The target was the putative major allergen Pru ar from Ricinus communis.

Target sequence: MGVLSFSDEFTCPVPAKKLFTALILDAANLIPKLIPQAVKSIETIEGNGGPGSITKMTVIEDGEVKYVKHRIDALNKENMTYSYTVIEGDVLAEKFESISFEIKLQGTPDGGCEGTTVGKYHPKAGVEIMEEEIKDRKDKASAVFKAVETYLIANPEAYA

Starting minibinder sequence: GRRQLLEIYRNIYRIYEEAFERTERELREVPDDSEEGRRLRRNLALIERQMAKVEEEIRELAQ

Every structure and outcome described here was predicted by computation, and none was measured in an experiment.

The first variant changed the binder's glutamate 7 to lysine and leucine 46 to alanine, and predicted affinity was severely compromised relative to the starting design, which served as the reference. On the second helix, Leu46 had rested against target Pro13 and Ile153, and the short alanine reached neither. On the first helix, Lys7 replaced packing against target Gln37 with a backbone hydrogen bond, while binder Gln4 and Ile8 lost contacts of their own. Either disturbance could have been responsible.

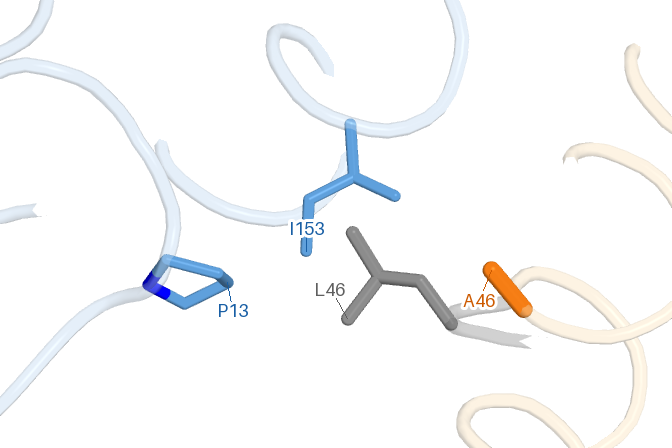
Leucine 46 to alanine beside target Pro13 and Ile153, with the old side chain gray, the new one orange and target residues blue. Here and below, any dashes link polar atoms that lie close in one sampled model; the description keeps to bonds found in a majority of the models.

Given glutamate 7 to lysine, asparagine 11 to valine and arginine 22 to leucine, all on the first helix, the binder was expected to bind far worse. Lys7 and Val11 only grazed the target, and Leu22 could not replace the arginine's hydrogen bond to the backbone of target Ala154. Binder Ile8 again shifted from target Ile35 and Gln37 to Ala38, suggesting that the shared lysine swap unsettled this region.

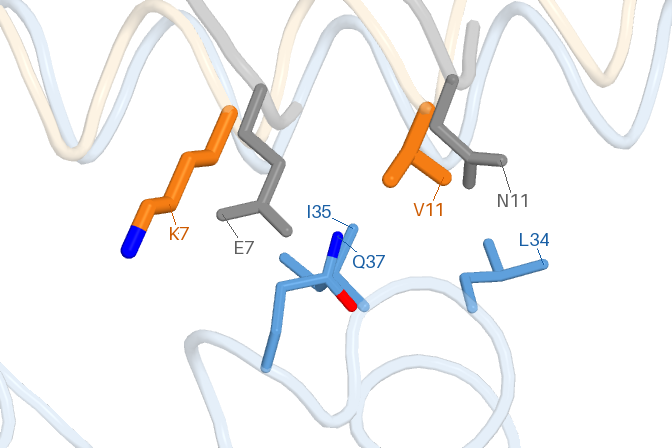
Asparagine 11 to valine and glutamate 7 to lysine, with target Leu34, Ile35 and Gln37.

Swapping tyrosine 9 to leucine and alanine 19 to isoleucine sharply lowered predicted binding. Tyr9 had lain against target Ala143 and Lys146, and Ala19 against target Ala154. The variant could not be placed reliably, so lost aromatic surface or crowding by the branched isoleucine remained conjecture.

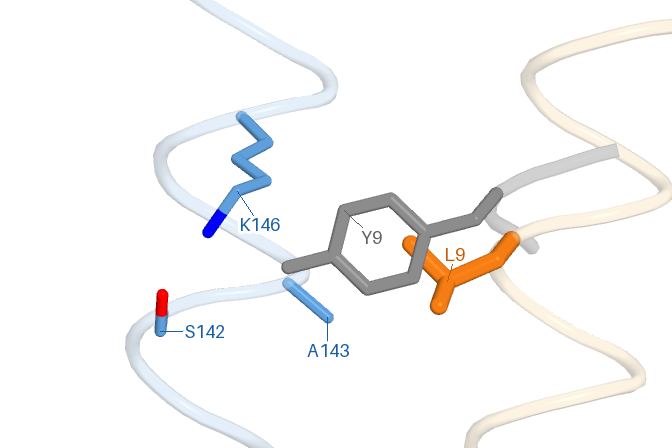
Tyrosine 9 to leucine, with target Ser142, Ala143 and Lys146.

The variant carrying isoleucine 15 to leucine and arginine 39 to serine underperformed the reference in predicted binding. Leu15 met target Thr150 just as isoleucine had, and position 39, on the second helix, had no lasting contact either way. The contacts did not explain the loss.

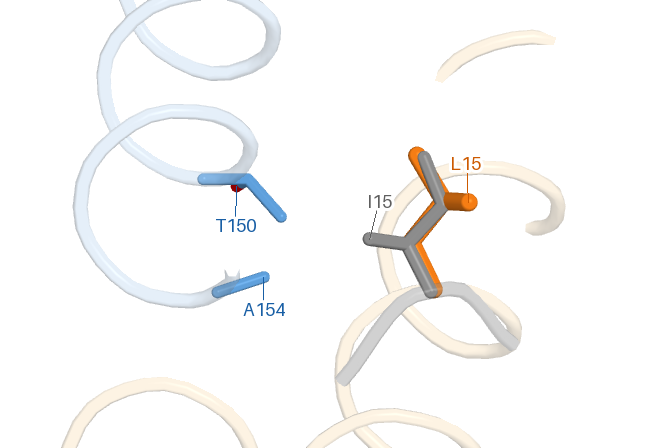
Isoleucine 15 to leucine, with target Thr150 and Ala154.

Modeling suggested that, with isoleucine 12 to phenylalanine, tyrosine 16 to phenylalanine and alanine 62 to glutamine, the binder gained affinity. Phe12 kept the contacts with target Lys146, Ala147 and Thr150, perhaps covering that helical surface more fully. Phe16 gave up a hydrogen bond to target Thr150 but still leaned on it and on Ile153, while position 62 stayed clear of the target. No swap could be credited alone, and binder Leu5 and Ile8 even lost some packing. This variant became the reference.

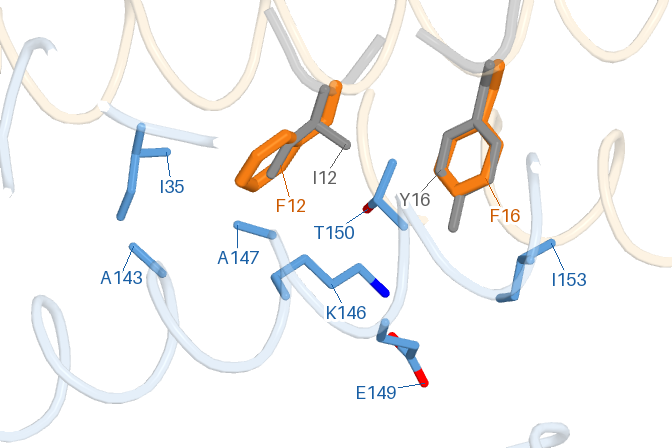
Isoleucine 12 and tyrosine 16 to phenylalanine, with target Lys146, Ala147, Thr150 and Ile153.

With tyrosine 9 to histidine and leucine 46 to methionine, computed affinity was compromised. His9 lost the packing against target Ala143 and only brushed Lys146, whereas Met46 kept both of leucine's partners. The smaller, more polar ring seemed the likelier cause, and a new salt bridge from binder Glu57 to target Lys146 did not compensate.

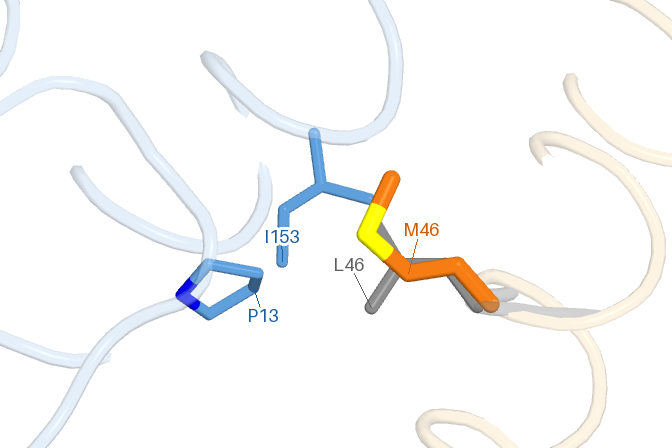
Leucine 46 to methionine, with target Pro13 and Ile153.

Given tyrosine 9 to glutamate and arginine 22 to histidine, the binder was predicted to bind worse. Glu9 traded packing on target Ala143 for a salt bridge with Lys146, and the shorter His22 lost the hydrogen bond to target Ala154. The charge pair apparently could not repay those losses.

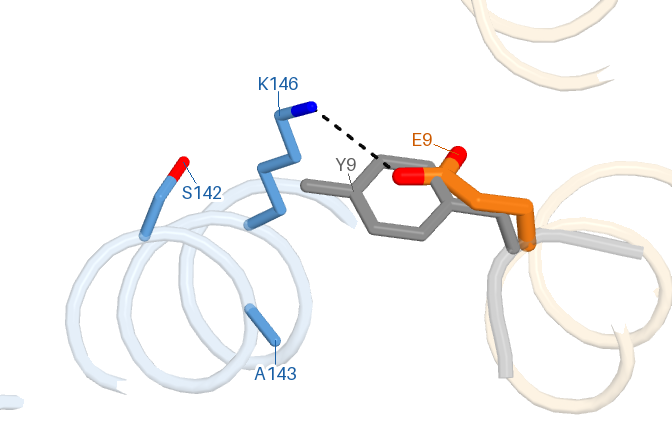
Tyrosine 9 to glutamate, with target Ser142, Ala143 and Lys146.

On the second helix, asparagine 43 to aspartate and glutamine 50 to glutamate kept predicted binding about steady. Position 43 still only skimmed target Pro156. Glu50 stayed against target Ile153 and turned a hydrogen bond with Lys146 into a salt bridge, but it also sat near target Glu149, so attraction and repulsion may have cancelled. The swaps were not kept.

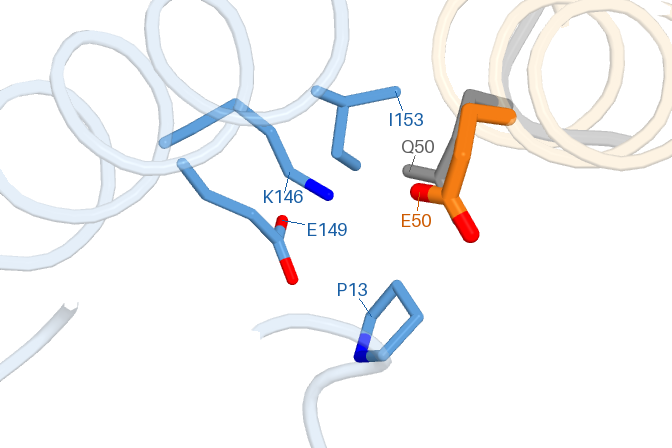
Glutamine 50 to glutamate, with target Lys146, Glu149 and Ile153.

Carrying glutamine 4 to asparagine, leucine 5 to arginine and isoleucine 15 to valine, the binder fell far short of the reference in predicted binding. Gln4 had hydrogen bonded to the backbone of target Gln37 and Ile60, Ile15 had touched target Thr150, and Leu5 had been marginal. Shortening positions 4 and 15 may have put their partners out of reach, but no dependable complex emerged to show it.

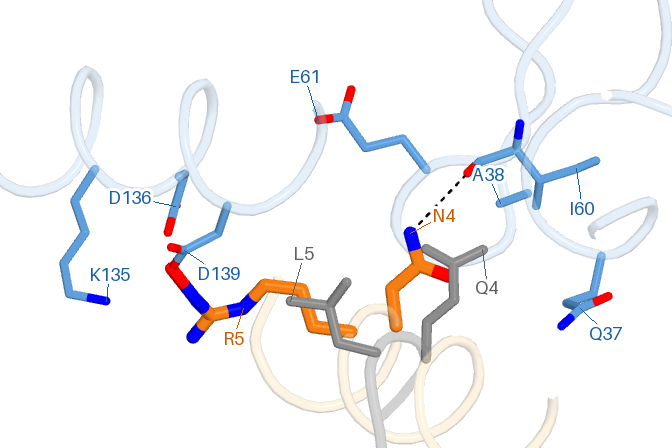
Glutamine 4 to asparagine and leucine 5 to arginine, with target Gln37, Ile60 and Asp139.

In the model, glycine 1 to phenylalanine, phenylalanine 12 to alanine and glutamine 50 to aspartate cost the binder much of its affinity. Its placement became uncertain too. Removing the ring that covered target Lys146, Ala147 and Thr150 was a plausible cause, although Gly1 had made a backbone hydrogen bond to target Asp62, and Gln50 had engaged target Lys146 and Ile153.

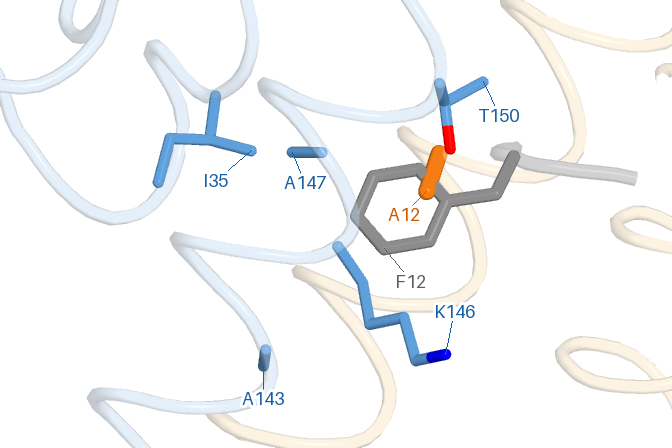
Phenylalanine 12 to alanine, with target Lys146, Ala147 and Thr150.

Predicted affinity for alanine 19 to valine with glutamine 50 to phenylalanine was badly compromised. No trustworthy arrangement was found. Phenylalanine could not supply glutamine's hydrogen bond to target Lys146, and valine, like isoleucine earlier, may have been too bulky opposite target Ala154.

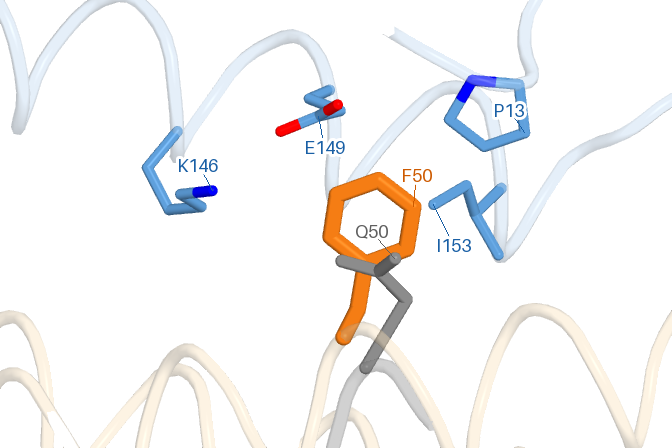
Glutamine 50 to phenylalanine, with target Lys146, Glu149 and Ile153.

Once given leucine 5 to histidine, phenylalanine 16 to tyrosine and isoleucine 47 to serine, the binder was expected to bind far worse. It settled into no clear position, and the old contacts offered little explanation. Leu5 and Ile47 had hardly met the target, and tyrosine had fitted against target Thr150 and Ile153 in the starting design.

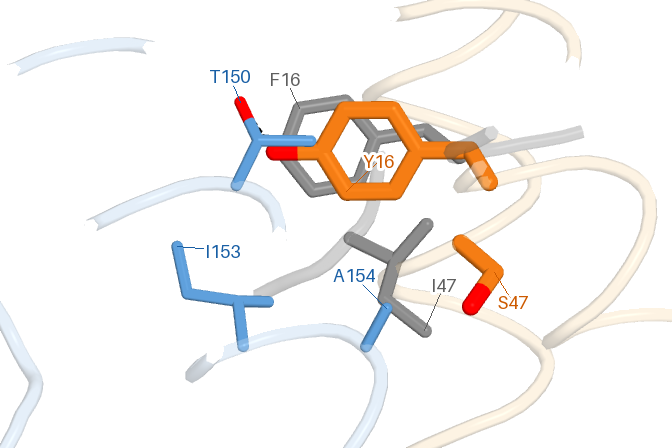
Phenylalanine 16 to tyrosine and isoleucine 47 to serine, with target Thr150, Ile153 and Ala154.

Changing leucine 5 to tyrosine, phenylalanine 16 to serine and isoleucine 47 to arginine greatly lowered modeled binding. Tyr5 gained packing against target Asp139, Lys140 and Ala143, and Arg47 hydrogen bonded to the backbone of target Ile153 and Ala154. Ser16, however, scarcely reached target Thr150, and both it and binder Leu46 lost target Ile153. The lost hydrophobic cover probably outweighed the additions.

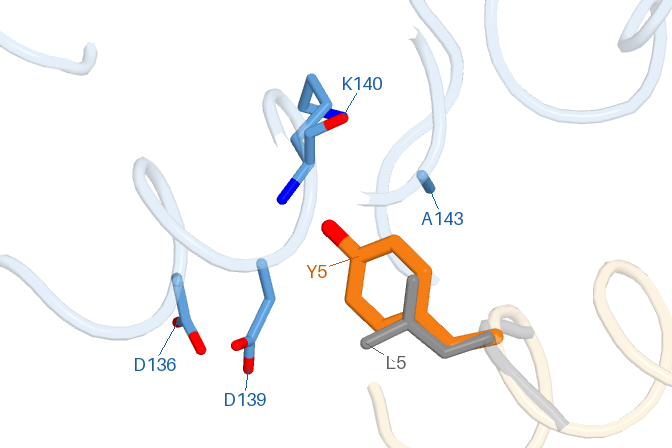
Leucine 5 to tyrosine, with target Asp139, Lys140 and Ala143.

The variant carrying phenylalanine 16 to leucine and lysine 53 to glutamate outperformed the reference in predicted binding. On the second helix, Lys53 had made no lasting contact, whereas Glu53 formed a salt bridge with target Lys146, despite nearby Glu149. Leu16 kept target Thr150 but let go of Ile153. Binder Phe12 moved from target Thr150 to Ile35, Gln50 engaged target Glu149, and binder Ile15 and Leu46 lost some packing. The charge reversal was an appealing explanation, but could not be separated from this repacking. Both swaps went into the new reference.

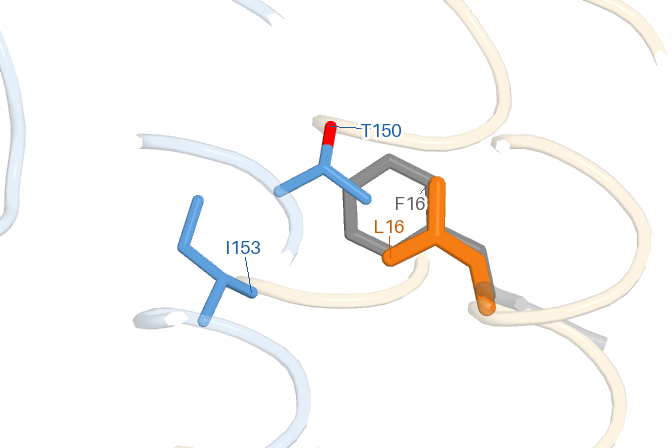
Phenylalanine 16 to leucine, with target Thr150 and Ile153.

Modeling suggested that, after leucine 5 to tyrosine and leucine 46 to methionine, the binder retained about the same affinity. Tyr5 settled against target Lys140 and Ala143, where leucine had made only glancing contact with that helix, and Met46 added target Ile153 to Pro13. The extra packing brought no evident benefit, and the reference stood.

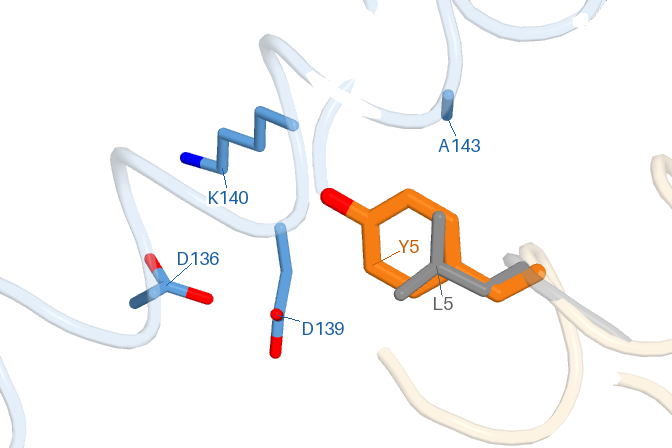
Leucine 5 to tyrosine, with target Asp136, Asp139, Lys140 and Ala143.

For phenylalanine 12 to tyrosine with isoleucine 15 to phenylalanine, computed affinity was heavily compromised. Tyr12 kept target Ile35, Lys146 and Ala147 and added a hydrogen bond to the backbone of Ala143. Position 15, by now peripheral, gained packing on target Tyr151 and Ala154. These gains did not account for the result, though burying a hydroxyl or fitting a larger ring may have been costly.

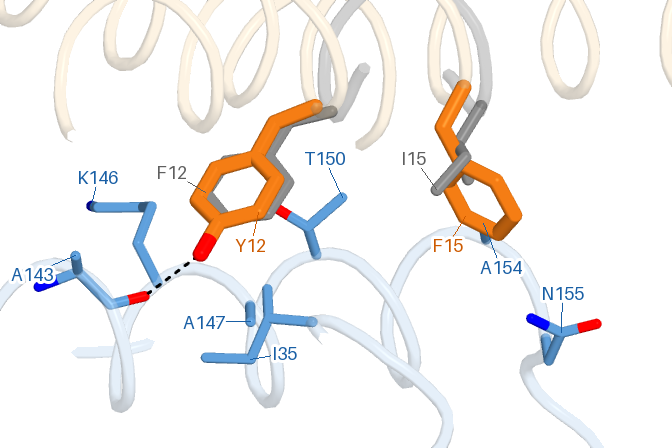
Phenylalanine 12 to tyrosine and isoleucine 15 to phenylalanine, with target Ile35, Ala143, Ala147 and Ala154.

Given tyrosine 9 to phenylalanine, phenylalanine 12 to tyrosine and leucine 46 to methionine, the binder was predicted to bind worse. Phe9 preserved the packing on target Ala143 and Lys146, and Met46 reached target Ile153 as it had in a neutral variant. Suspicion therefore fell on Tyr12, whose hydrogen bond to target Ala143 perhaps did not repay removing its hydroxyl from water.

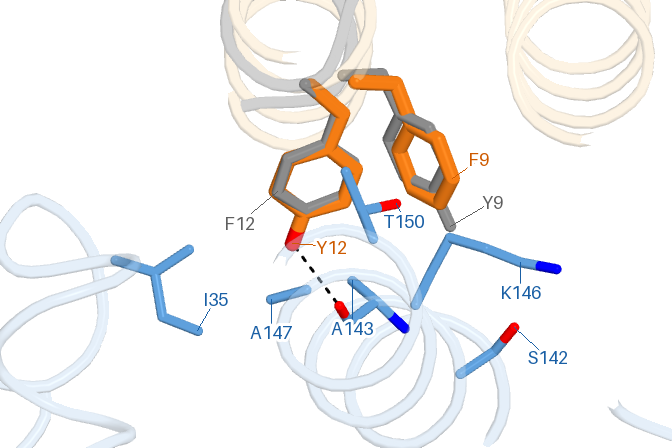
Phenylalanine 12 to tyrosine and tyrosine 9 to phenylalanine, with target Ile35, Ala143, Lys146 and Ala147.

Swapping leucine 5 to lysine, isoleucine 8 to threonine and leucine 46 to tryptophan lowered predicted binding steeply. The complex could not be modeled with confidence. Leu5 had been marginal, but threonine may have weakened the nonpolar contact Ile8 made with target Ile35 and Gln37, and tryptophan may have been too large beside target Pro13.

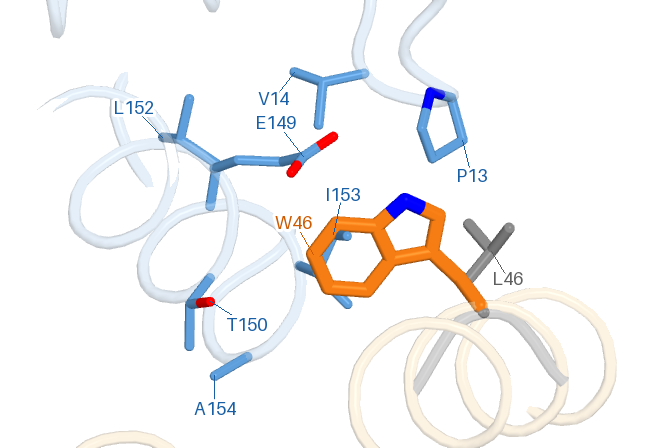
Leucine 46 to tryptophan, laid onto the earlier design's pose, with target Pro13, Glu149 and Ile153.

The best design overall was the one that introduced Leu16 and Glu53 while inheriting Phe12 and Gln62. It was predicted to bind better than the start, with a confidently modeled interface.

Final sequence: GRRQLLEIYRNFYRILEEAFERTERELREVPDDSEEGRRLRRNLALIERQMAEVEEEIRELQQ

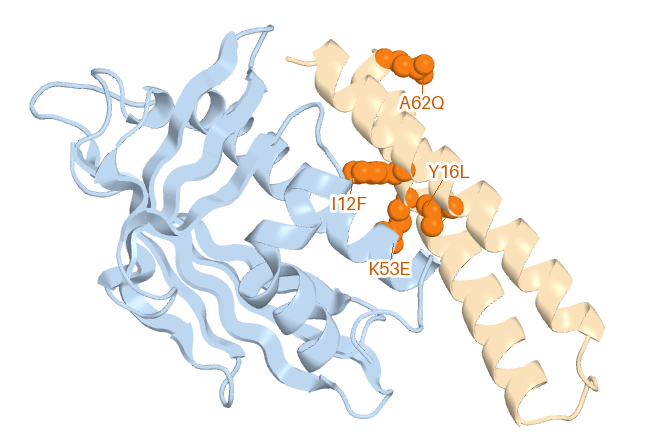
The whole final complex, with the target pale blue, the binder pale orange and side chains that differ from the start as orange spheres.

The predictions favored a binder that laid nonpolar side chains along the target helix from Ala143 to Ala154. On the binder's first helix, that meant a large aromatic at position 9, phenylalanine at 12 against target Ile35, Lys146 and Ala147, a hydrophobe such as leucine at 16 over target Thr150, and a small alanine at 19. Binder Ile8 and Leu46 extended the packing to the target loops at Ile35 and Pro13, while the long polar Gln4 and Arg22 held the target backbone at either end. From the second helix, the favored design offered Gln50 as a hydrogen bonding partner for target Glu149 and Thr150, and an acidic Glu53 to target Lys146.

Because swaps always came in groups, the lessons for single positions remained inferences. The predictions argued against small side chains at binder positions 12, 16 and 46, tyrosine at 12, branched bulk at 19 and lysine at 7, and every variant that replaced Ile15 or Arg22 fared worse. Added hydrogen bonds, salt bridges and packing did not reliably raise predicted affinity.